User: What surface does this antibody Fv cover on its target, a YfcL family protein from Alteromonadaceae?

Target: MSHQQLEAFIQQAESQLDSVVDTGTDDELFIAGYLHGHFSLVVSQALSSEQASIETLDKLLCANLDSAFAQKELEPEDQQKVLLLWQSLVNNPSS

Starting design: VH: QVQLVQSGAEVKKPGASVKVSCKAFGYTFTEHNIHWVRQAPGQGLEWVGWINPNSGDTNYAQKFQGRVTMTRDTSISTAYMELSRLRSDDTAVYYCARLDQEKVQLGIWGQGTMVTVSS VL: DIQMTQSPSSVSASVGDRVTIACRASESVSILVNWYQQRPGKAPQLLIYASSNLESGVPSRFSGSGSGTDFTLTINSLQPEDFATYYCQQNLGGRWTFGGGTKLEIK

Co-folded model of the target and the binder:
């Protein structure tokens, strides 16, 4: 739950999302790219928060994604894939 | 066939510690987090925490911080949960369960280990 | 921590009935709610993940819905094997919590 744990998690998550460019299908690239774009928007906010933690980042990103989903940019199936990809990173931060 | 097999029932006195084991079969142990969930007699499910068996990283429910330790031994594909300073209200069945990475859910559960804390 | 409140705590119903079980989160959890079934003396079994997706092998009479704070599990045309306890569970923020459970009993 430390600031250093959050920074390490961010670097790992970015690395995992970037690796999809080299090995992912077109669908995986689209989902990972969408997630990565929204992730990048909230990273500095999470690092600046009073409780800079993976939990804070997760809550901020899910709120940001829900707001984006309300604008109907993605079909419901793709919205779900984005959220599940993110949660897989949160629940298994190293592999 | 994927399965989790837990150690046998334990009876402990208040103040003692208990260590429950969870051995994995039929899959690559280090690729899936192991969650621990307990259930007091006649009560609901209570999440205790998880361990990443590859890194050893853990995440514990606030209620158990300072009393629970989750570890693993990758050479025998076994996860452990140790609960210290036991109280009578720690009496419960303790389950281990495997995280499905993609669906983010607990699809594979051990058979449960009854821990009874009584004076 | 995010609290999950289930209602009702118990329900009595007959084979063939339609039953709806509700779960409310204390703050938004998006679609990140799973549902489990537990038969007496057995470990829980996953029914539904990410609010509405049926796990493989789960009968189509089960369905789930909801996002944000309000979620439901619906069982259409209850069967004898459906009399069990049902739990919702959220997985936002890395700290999982379960609802208190709903015991479904045969009338």

Model: It covers a helical face and the target's C-terminal tail. With each chain numbered sequentially, the light chain lies across target E55 to D66 and Q80 to N91, including the hydrophobic L83 and L84. The heavy chain meets the end of that second helix and the tail, which runs from target N92 to S95. All structures and effects on binding here are computed, not measured.

User: What does light-chain L32I+L92S do?

Model: This candidate is expected to be a stronger binder than the start and becomes the running best. Light-chain residue 32 moves from target Q87 to L83 and L84, plausibly better partners for a hydrocarbon side chain. Light-chain L92 lies against target D58, K59 and C62, a largely charged patch, whereas serine hydrogen-bonds to D58. Either edit could supply the gain.

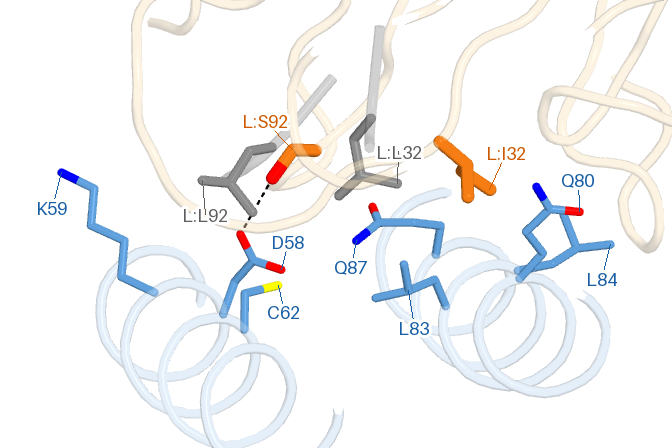
Light-chain L32I+L92S near target D58, L83 and L84, with old side chains gray, new ones orange and target residues blue. Only one of the repeated predictions is pictured each time, with dashes for its possible hydrogen bonds; the text goes by what most predictions agree on, which may be fewer bonds.

User: What about adding heavy-chain L99T and light-chain V29Y+I32R+G94S?

Model: A much weaker binder is expected, so the edits are dropped. No reliable bound arrangement emerges, leaving no new contacts to read. Light-chain R32 might put a charge against target L83 and L84, where isoleucine sits. The other edited positions only graze the target beforehand, but cannot be ruled out.

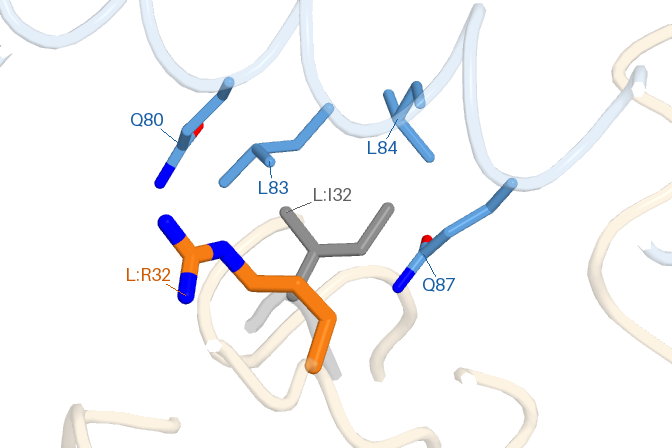
Light-chain I32R with target L83, L84 and Q87.

User: And heavy-chain N54S with light-chain S30T?

Model: The pair is expected to give a stronger binder and is carried forward. Heavy-chain residue 54 goes from no lasting contact to brushing target S94 and S95, while heavy-chain T30 and N33 gain hydrogen bonds to the tail. Light-chain T30 keeps serine's hydrogen bond to target D66 and now meets target F69 and L83, perhaps through its extra methyl group.

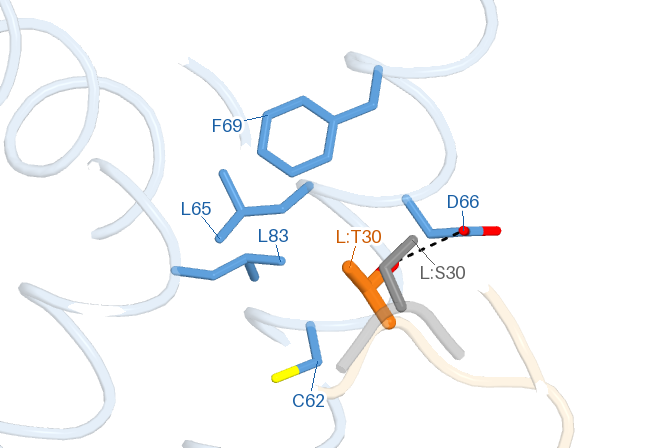
Light-chain S30T with target D66, F69 and L83.

User: How does heavy-chain D57Y+Q101E fare?

Model: It is expected to be a weaker binder, and the running best stands. Where aspartate skims target N92, tyrosine rests on target Q5 and P93. However, glutamate lacks the glutamine's hydrogen bonds with target S88 and S94, and heavy-chain T30 and N33 lose their new bonds. Those losses may outweigh the added packing.

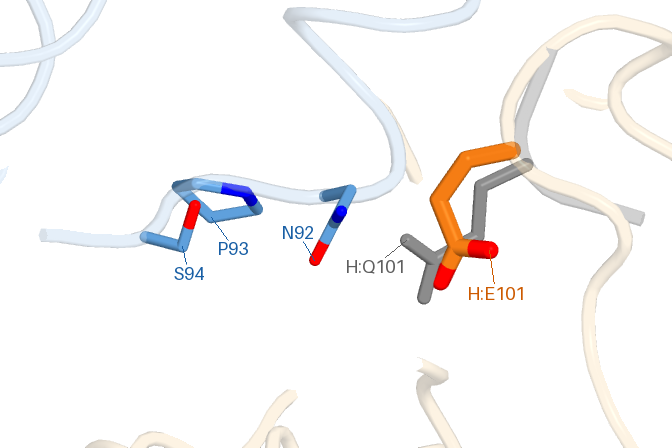
Heavy-chain Q101E beside target N92, P93 and S94.

User: What about heavy-chain Q101E+Q105M?

Model: Binding is expected to be about the same, so the running best is unchanged. This time heavy-chain E101 keeps the backbone hydrogen bond to target S88 and the contact with P93, though it releases S94. Heavy-chain residue 105 has no steady contact either way. Glutamate thus seems tolerable in some settings.

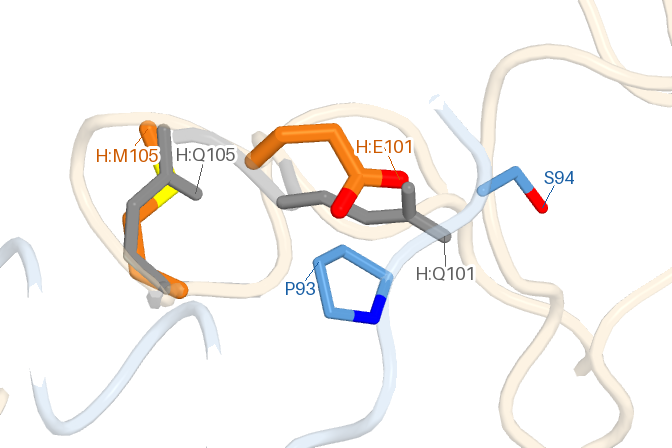
Heavy-chain Q101E+Q105M with target P93 and S94.

User: And light-chain A50Y+N91S?

Model: This candidate is expected to be a much weaker binder and is set aside. Tyrosine retains alanine's contact with target L84, bonds to its backbone and reaches target Q80, while light-chain residue 91 stays marginal. Yet heavy-chain Q101 loses its hold on target S88 and S94. The larger ring may disturb the overall fit, though its effect is not isolated.

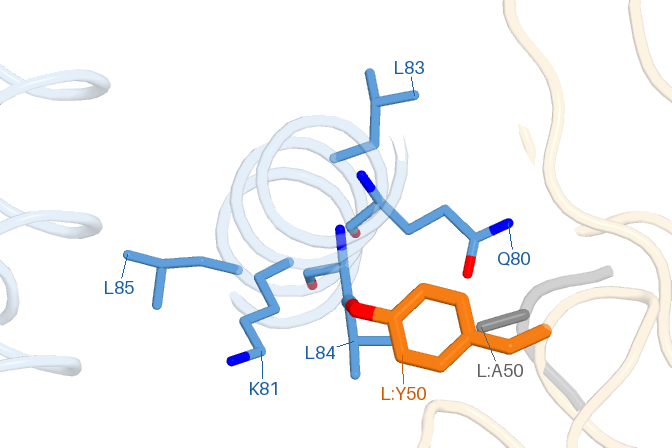
Light-chain A50Y near target Q80 and L84.

User: What happens with heavy-chain E31L+W50Y and light-chain E27Q+N91Q?

Model: A stronger binder is expected, and it becomes the running best. Heavy-chain L31 settles against target S95, which glutamate only brushes. Heavy-chain Y50 keeps tryptophan's contact with target N92 but not N91, and heavy-chain S54 gains hydrogen bonds to target S94 and S95. Both edited light-chain positions remain peripheral. A closer fit around the tail may explain the gain, despite light-chain T30 losing its bond to target D66.

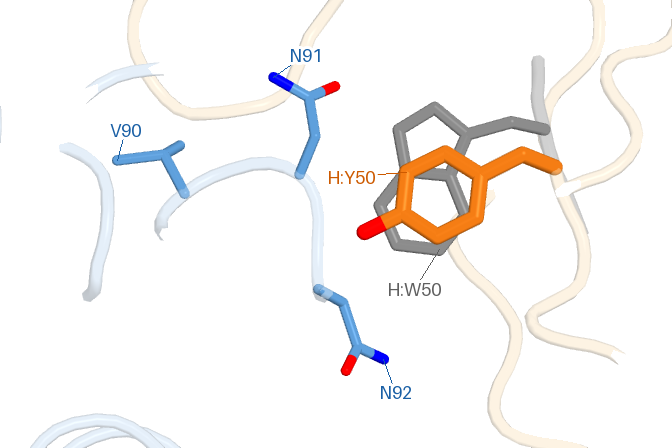
Heavy-chain W50Y beside target V90, N91 and N92.

User: How about heavy-chain N52V with light-chain N53I?

Model: The result is expected to be a far weaker binder, so neither edit stays. Heavy-chain N52 hydrogen-bonds to target N92 and S94, and light-chain N53 to target Q80. Valine and isoleucine side chains cannot make such bonds and hardly reach the target, which suggests that at least one amide matters.

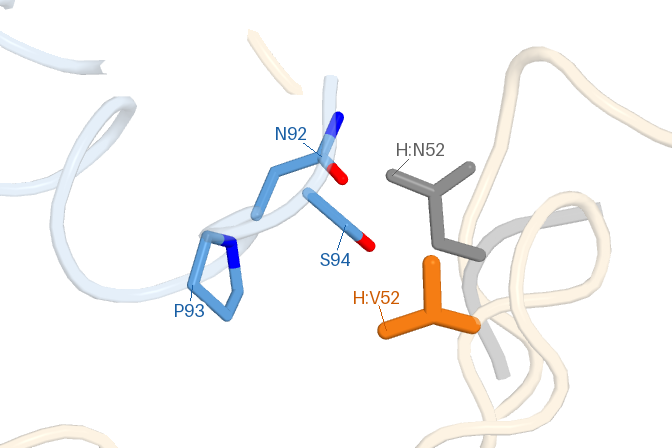
Heavy-chain N52V with target N92, P93 and S94.

User: And heavy-chain S54N+Q101P with light-chain I32M+Q91S?

Model: These are expected to make a much weaker binder and are discarded. Heavy-chain N54 loses serine's bonds to the tail. Proline, which has neither a backbone NH nor a side-chain amide, keeps target P93 but loses the bonds with S88 and S94. Light-chain M32 gives up target L83, while light-chain residue 91 stays marginal. Any of these losses could contribute.

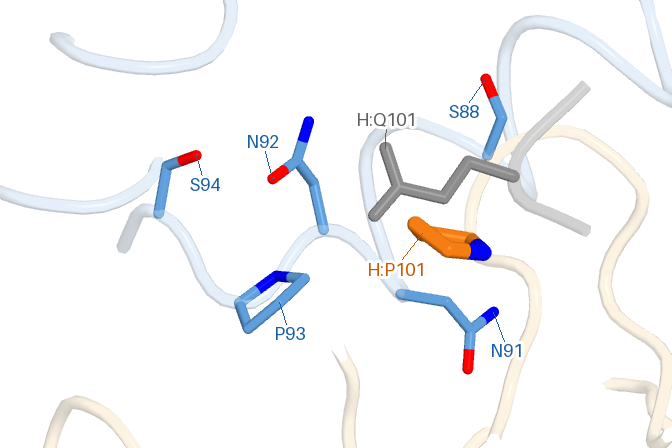
Heavy-chain Q101P near target S88, P93 and S94.

User: What does heavy-chain Y50R with light-chain S52T do?

Model: The running best holds, as this is expected to be a much weaker binder. Threonine turns a glancing contact with target Q80 into a hydrogen bond. Arginine, however, loses tyrosine's packing against target N92, and other tail contacts go too. A flexible, charged side chain may be a poor substitute for the ring.

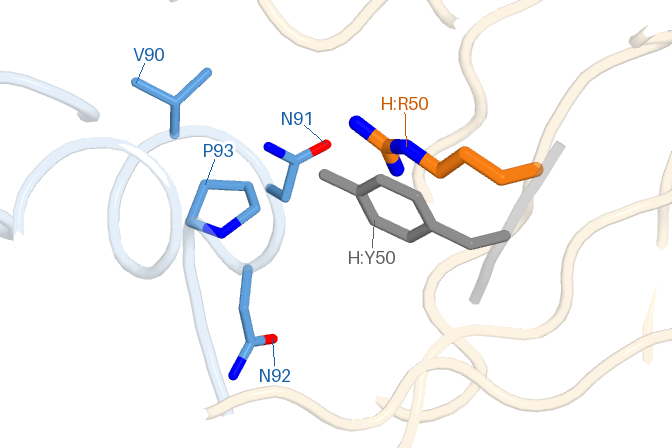
Heavy-chain Y50R beside target N92 and P93.

User: What about heavy-chain T30V+L99D with light-chain A50G+S52D?

Model: A far weaker binder is expected, and nothing is kept. Heavy-chain residue 30 loses its backbone bond to target S94, and heavy-chain residue 99 its faint touch on target N91. Glycine removes the methyl group lying against target Q80 and L84, while light-chain residue 52 still only skims Q80. The cost may come from both chains.

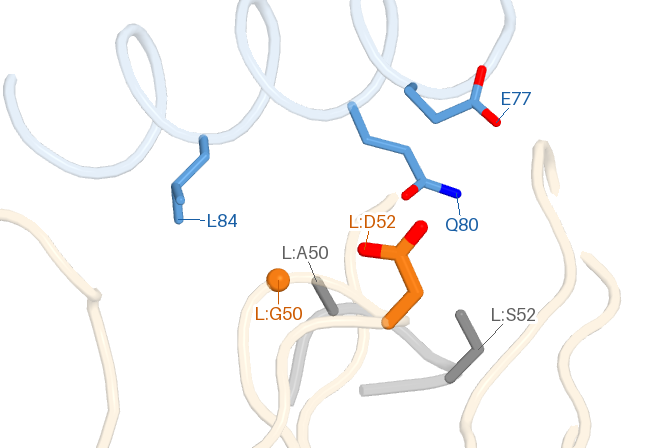
Light-chain A50G+S52D with target E77, Q80 and L84.

User: And heavy-chain Y50N+N52S?

Model: That candidate is expected to be a much weaker binder and is dropped. The ring's contact with target N92 and the amide's bonds to target N92 and S94 disappear, with nothing steady from either replacement. Polarity alone seems insufficient, perhaps because these smaller side chains lack the reach.

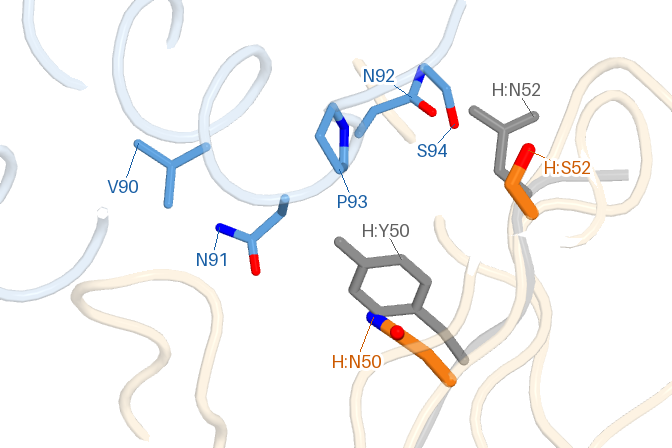
Heavy-chain Y50N+N52S near target N92, P93 and S94.

User: How does heavy-chain D57L with light-chain G94L fare?

Model: It is expected to be a weaker binder than the running best, which remains. Heavy-chain residue 57 trades a faint contact with target N92 for one with Q5. Light-chain G94 grazes target V90 and N91, whereas leucine meets target E55. The binder shifts and sheds tail contacts, possibly to accommodate the added bulk.

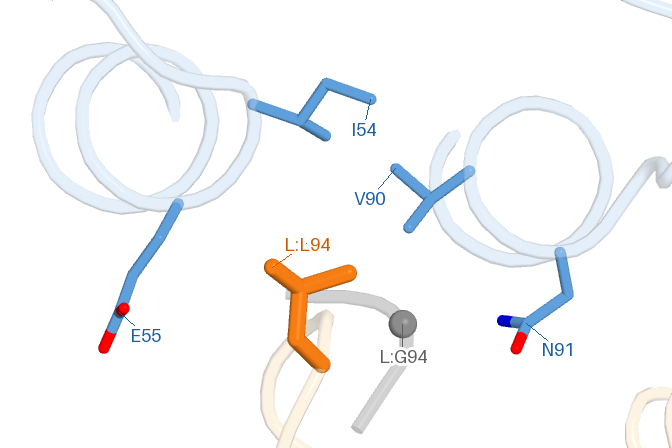
Light-chain G94L with target E55, V90 and N91.

User: What about heavy-chain S55T with light-chain T30N+I32V+A50V?

Model: Together they are expected to yield a much weaker binder, so none is retained. Light-chain N30 keeps target L83 but loses C62, and the shorter light-chain V32 loses target L84. Light-chain V50 has the same partners as alanine, and heavy-chain residue 55 stays off the target. Altered packing on the helices may account for the tail contacts that also vanish.

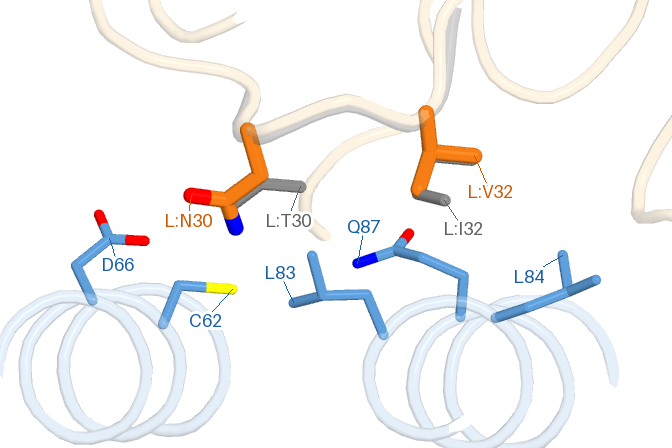
Light-chain T30N+I32V near target C62, L83 and L84.

User: And heavy-chain H32N+S55Q?

Model: A weaker binder is expected, leaving the running best in place. Asparagine loses histidine's slight contact with target S94, while glutamine newly brushes target S95. Heavy-chain T30, L31 and N33 lose tail contacts, which these small local changes do not readily explain.

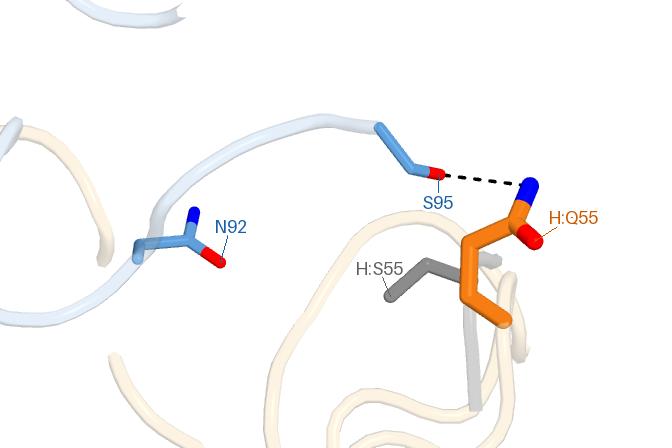
Heavy-chain S55Q with target N92 and S95.

User: What happens with heavy-chain Y50W and light-chain T30K+S92F+G94Y?

Model: This is expected to be a far weaker binder and is not kept. In the light chain, K30 gains a salt bridge to target D66, F92 trades serine's bond to target D58 for contact with C62, and Y94 spreads over target I54, E55 and V90. Heavy-chain W50 loses the packing on target N92. The binder shifts and tail hydrogen bonds break, so the larger residues may gain their contacts at the expense of overall fit.

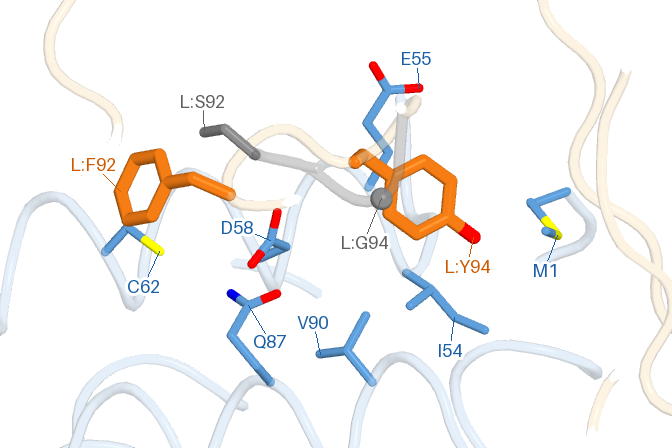
Light-chain S92F+G94Y near target E55, D58, C62 and V90, with the old binder overlaid on the new pose.

User: How about heavy-chain T30R with light-chain N53F?

Model: The pair is expected to give a much weaker binder and is dropped. Arginine makes no lasting contact, and the backbone bond to target S94 goes. Phenylalanine replaces a hydrogen bond to target Q80 with packing against target E77, Q80 and K81, a polar patch that may suit an amide better.

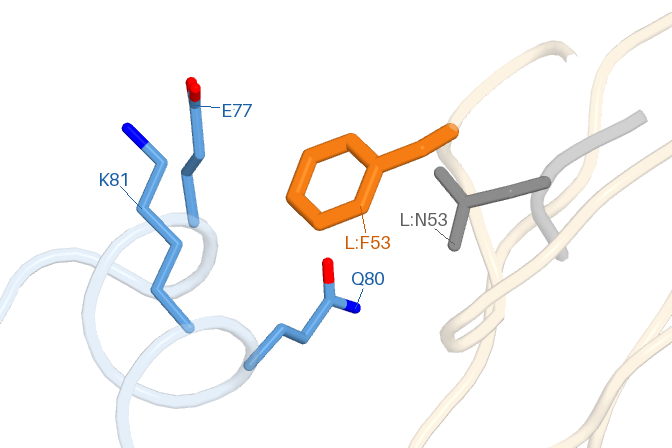
Light-chain N53F beside target E77, Q80 and K81.

User: Which design is best overall?

Model: It carries heavy-chain E31L+W50Y+N54S and light-chain E27Q+S30T+L32I+N91Q+L92S. It is expected to be a much stronger binder than the start, with moderate confidence in the predicted interface.

Final design: VH: QVQLVQSGAEVKKPGASVKVSCKAFGYTFTLHNIHWVRQAPGQGLEWVGYINPSSGDTNYAQKFQGRVTMTRDTSISTAYMELSRLRSDDTAVYYCARLDQEKVQLGIWGQGTMVTVSS VL: DIQMTQSPSSVSASVGDRVTIACRASQSVTIIVNWYQQRPGKAPQLLIYASSNLESGVPSRFSGSGSGTDFTLTINSLQPEDFATYYCQQQSGGRWTFGGGTKLEIK

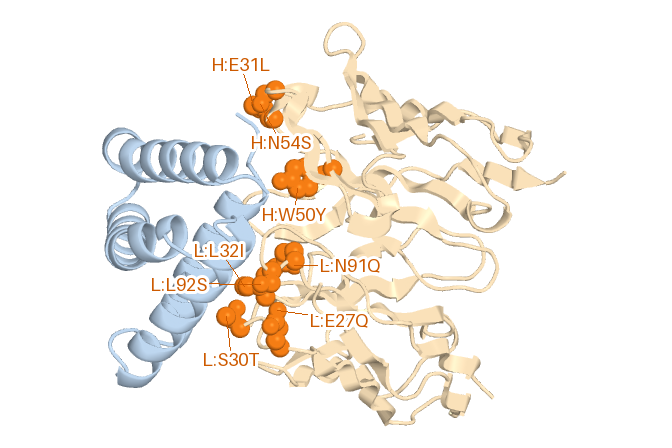
The whole final complex, with the target pale blue, the binder pale orange and side chains that differ from the start as orange spheres.

User: What does this target want from a binder?

Model: The predictions favor a hydrogen-bonded hold on the tail and compact packing on the helices, although grouped edits make each position's preference an inference.

In the heavy chain, they favor amides at N33 and N52, a small hydroxyl at S54, tyrosine at 50 against target N92, and leucine at 31 against target S95. Heavy-chain T30 and Q101 add backbone hydrogen bonds, with glutamate tolerated at 101 in one setting.

In the light chain, they favor T30, I31, I32 and a small A50 around target L83 and L84. Polar partners complete the interface: light-chain N53 for target Q80, light-chain S92 for target D58, and light-chain W96 for target N91.

They disfavor candidates that replace the bonding asparagines with hydrophobic residues, remove the ring at heavy-chain 50, or add bulk at light-chain 50 or 94. New local contacts generally fail to improve predicted binding when the hold on target N92 to S95 loosens.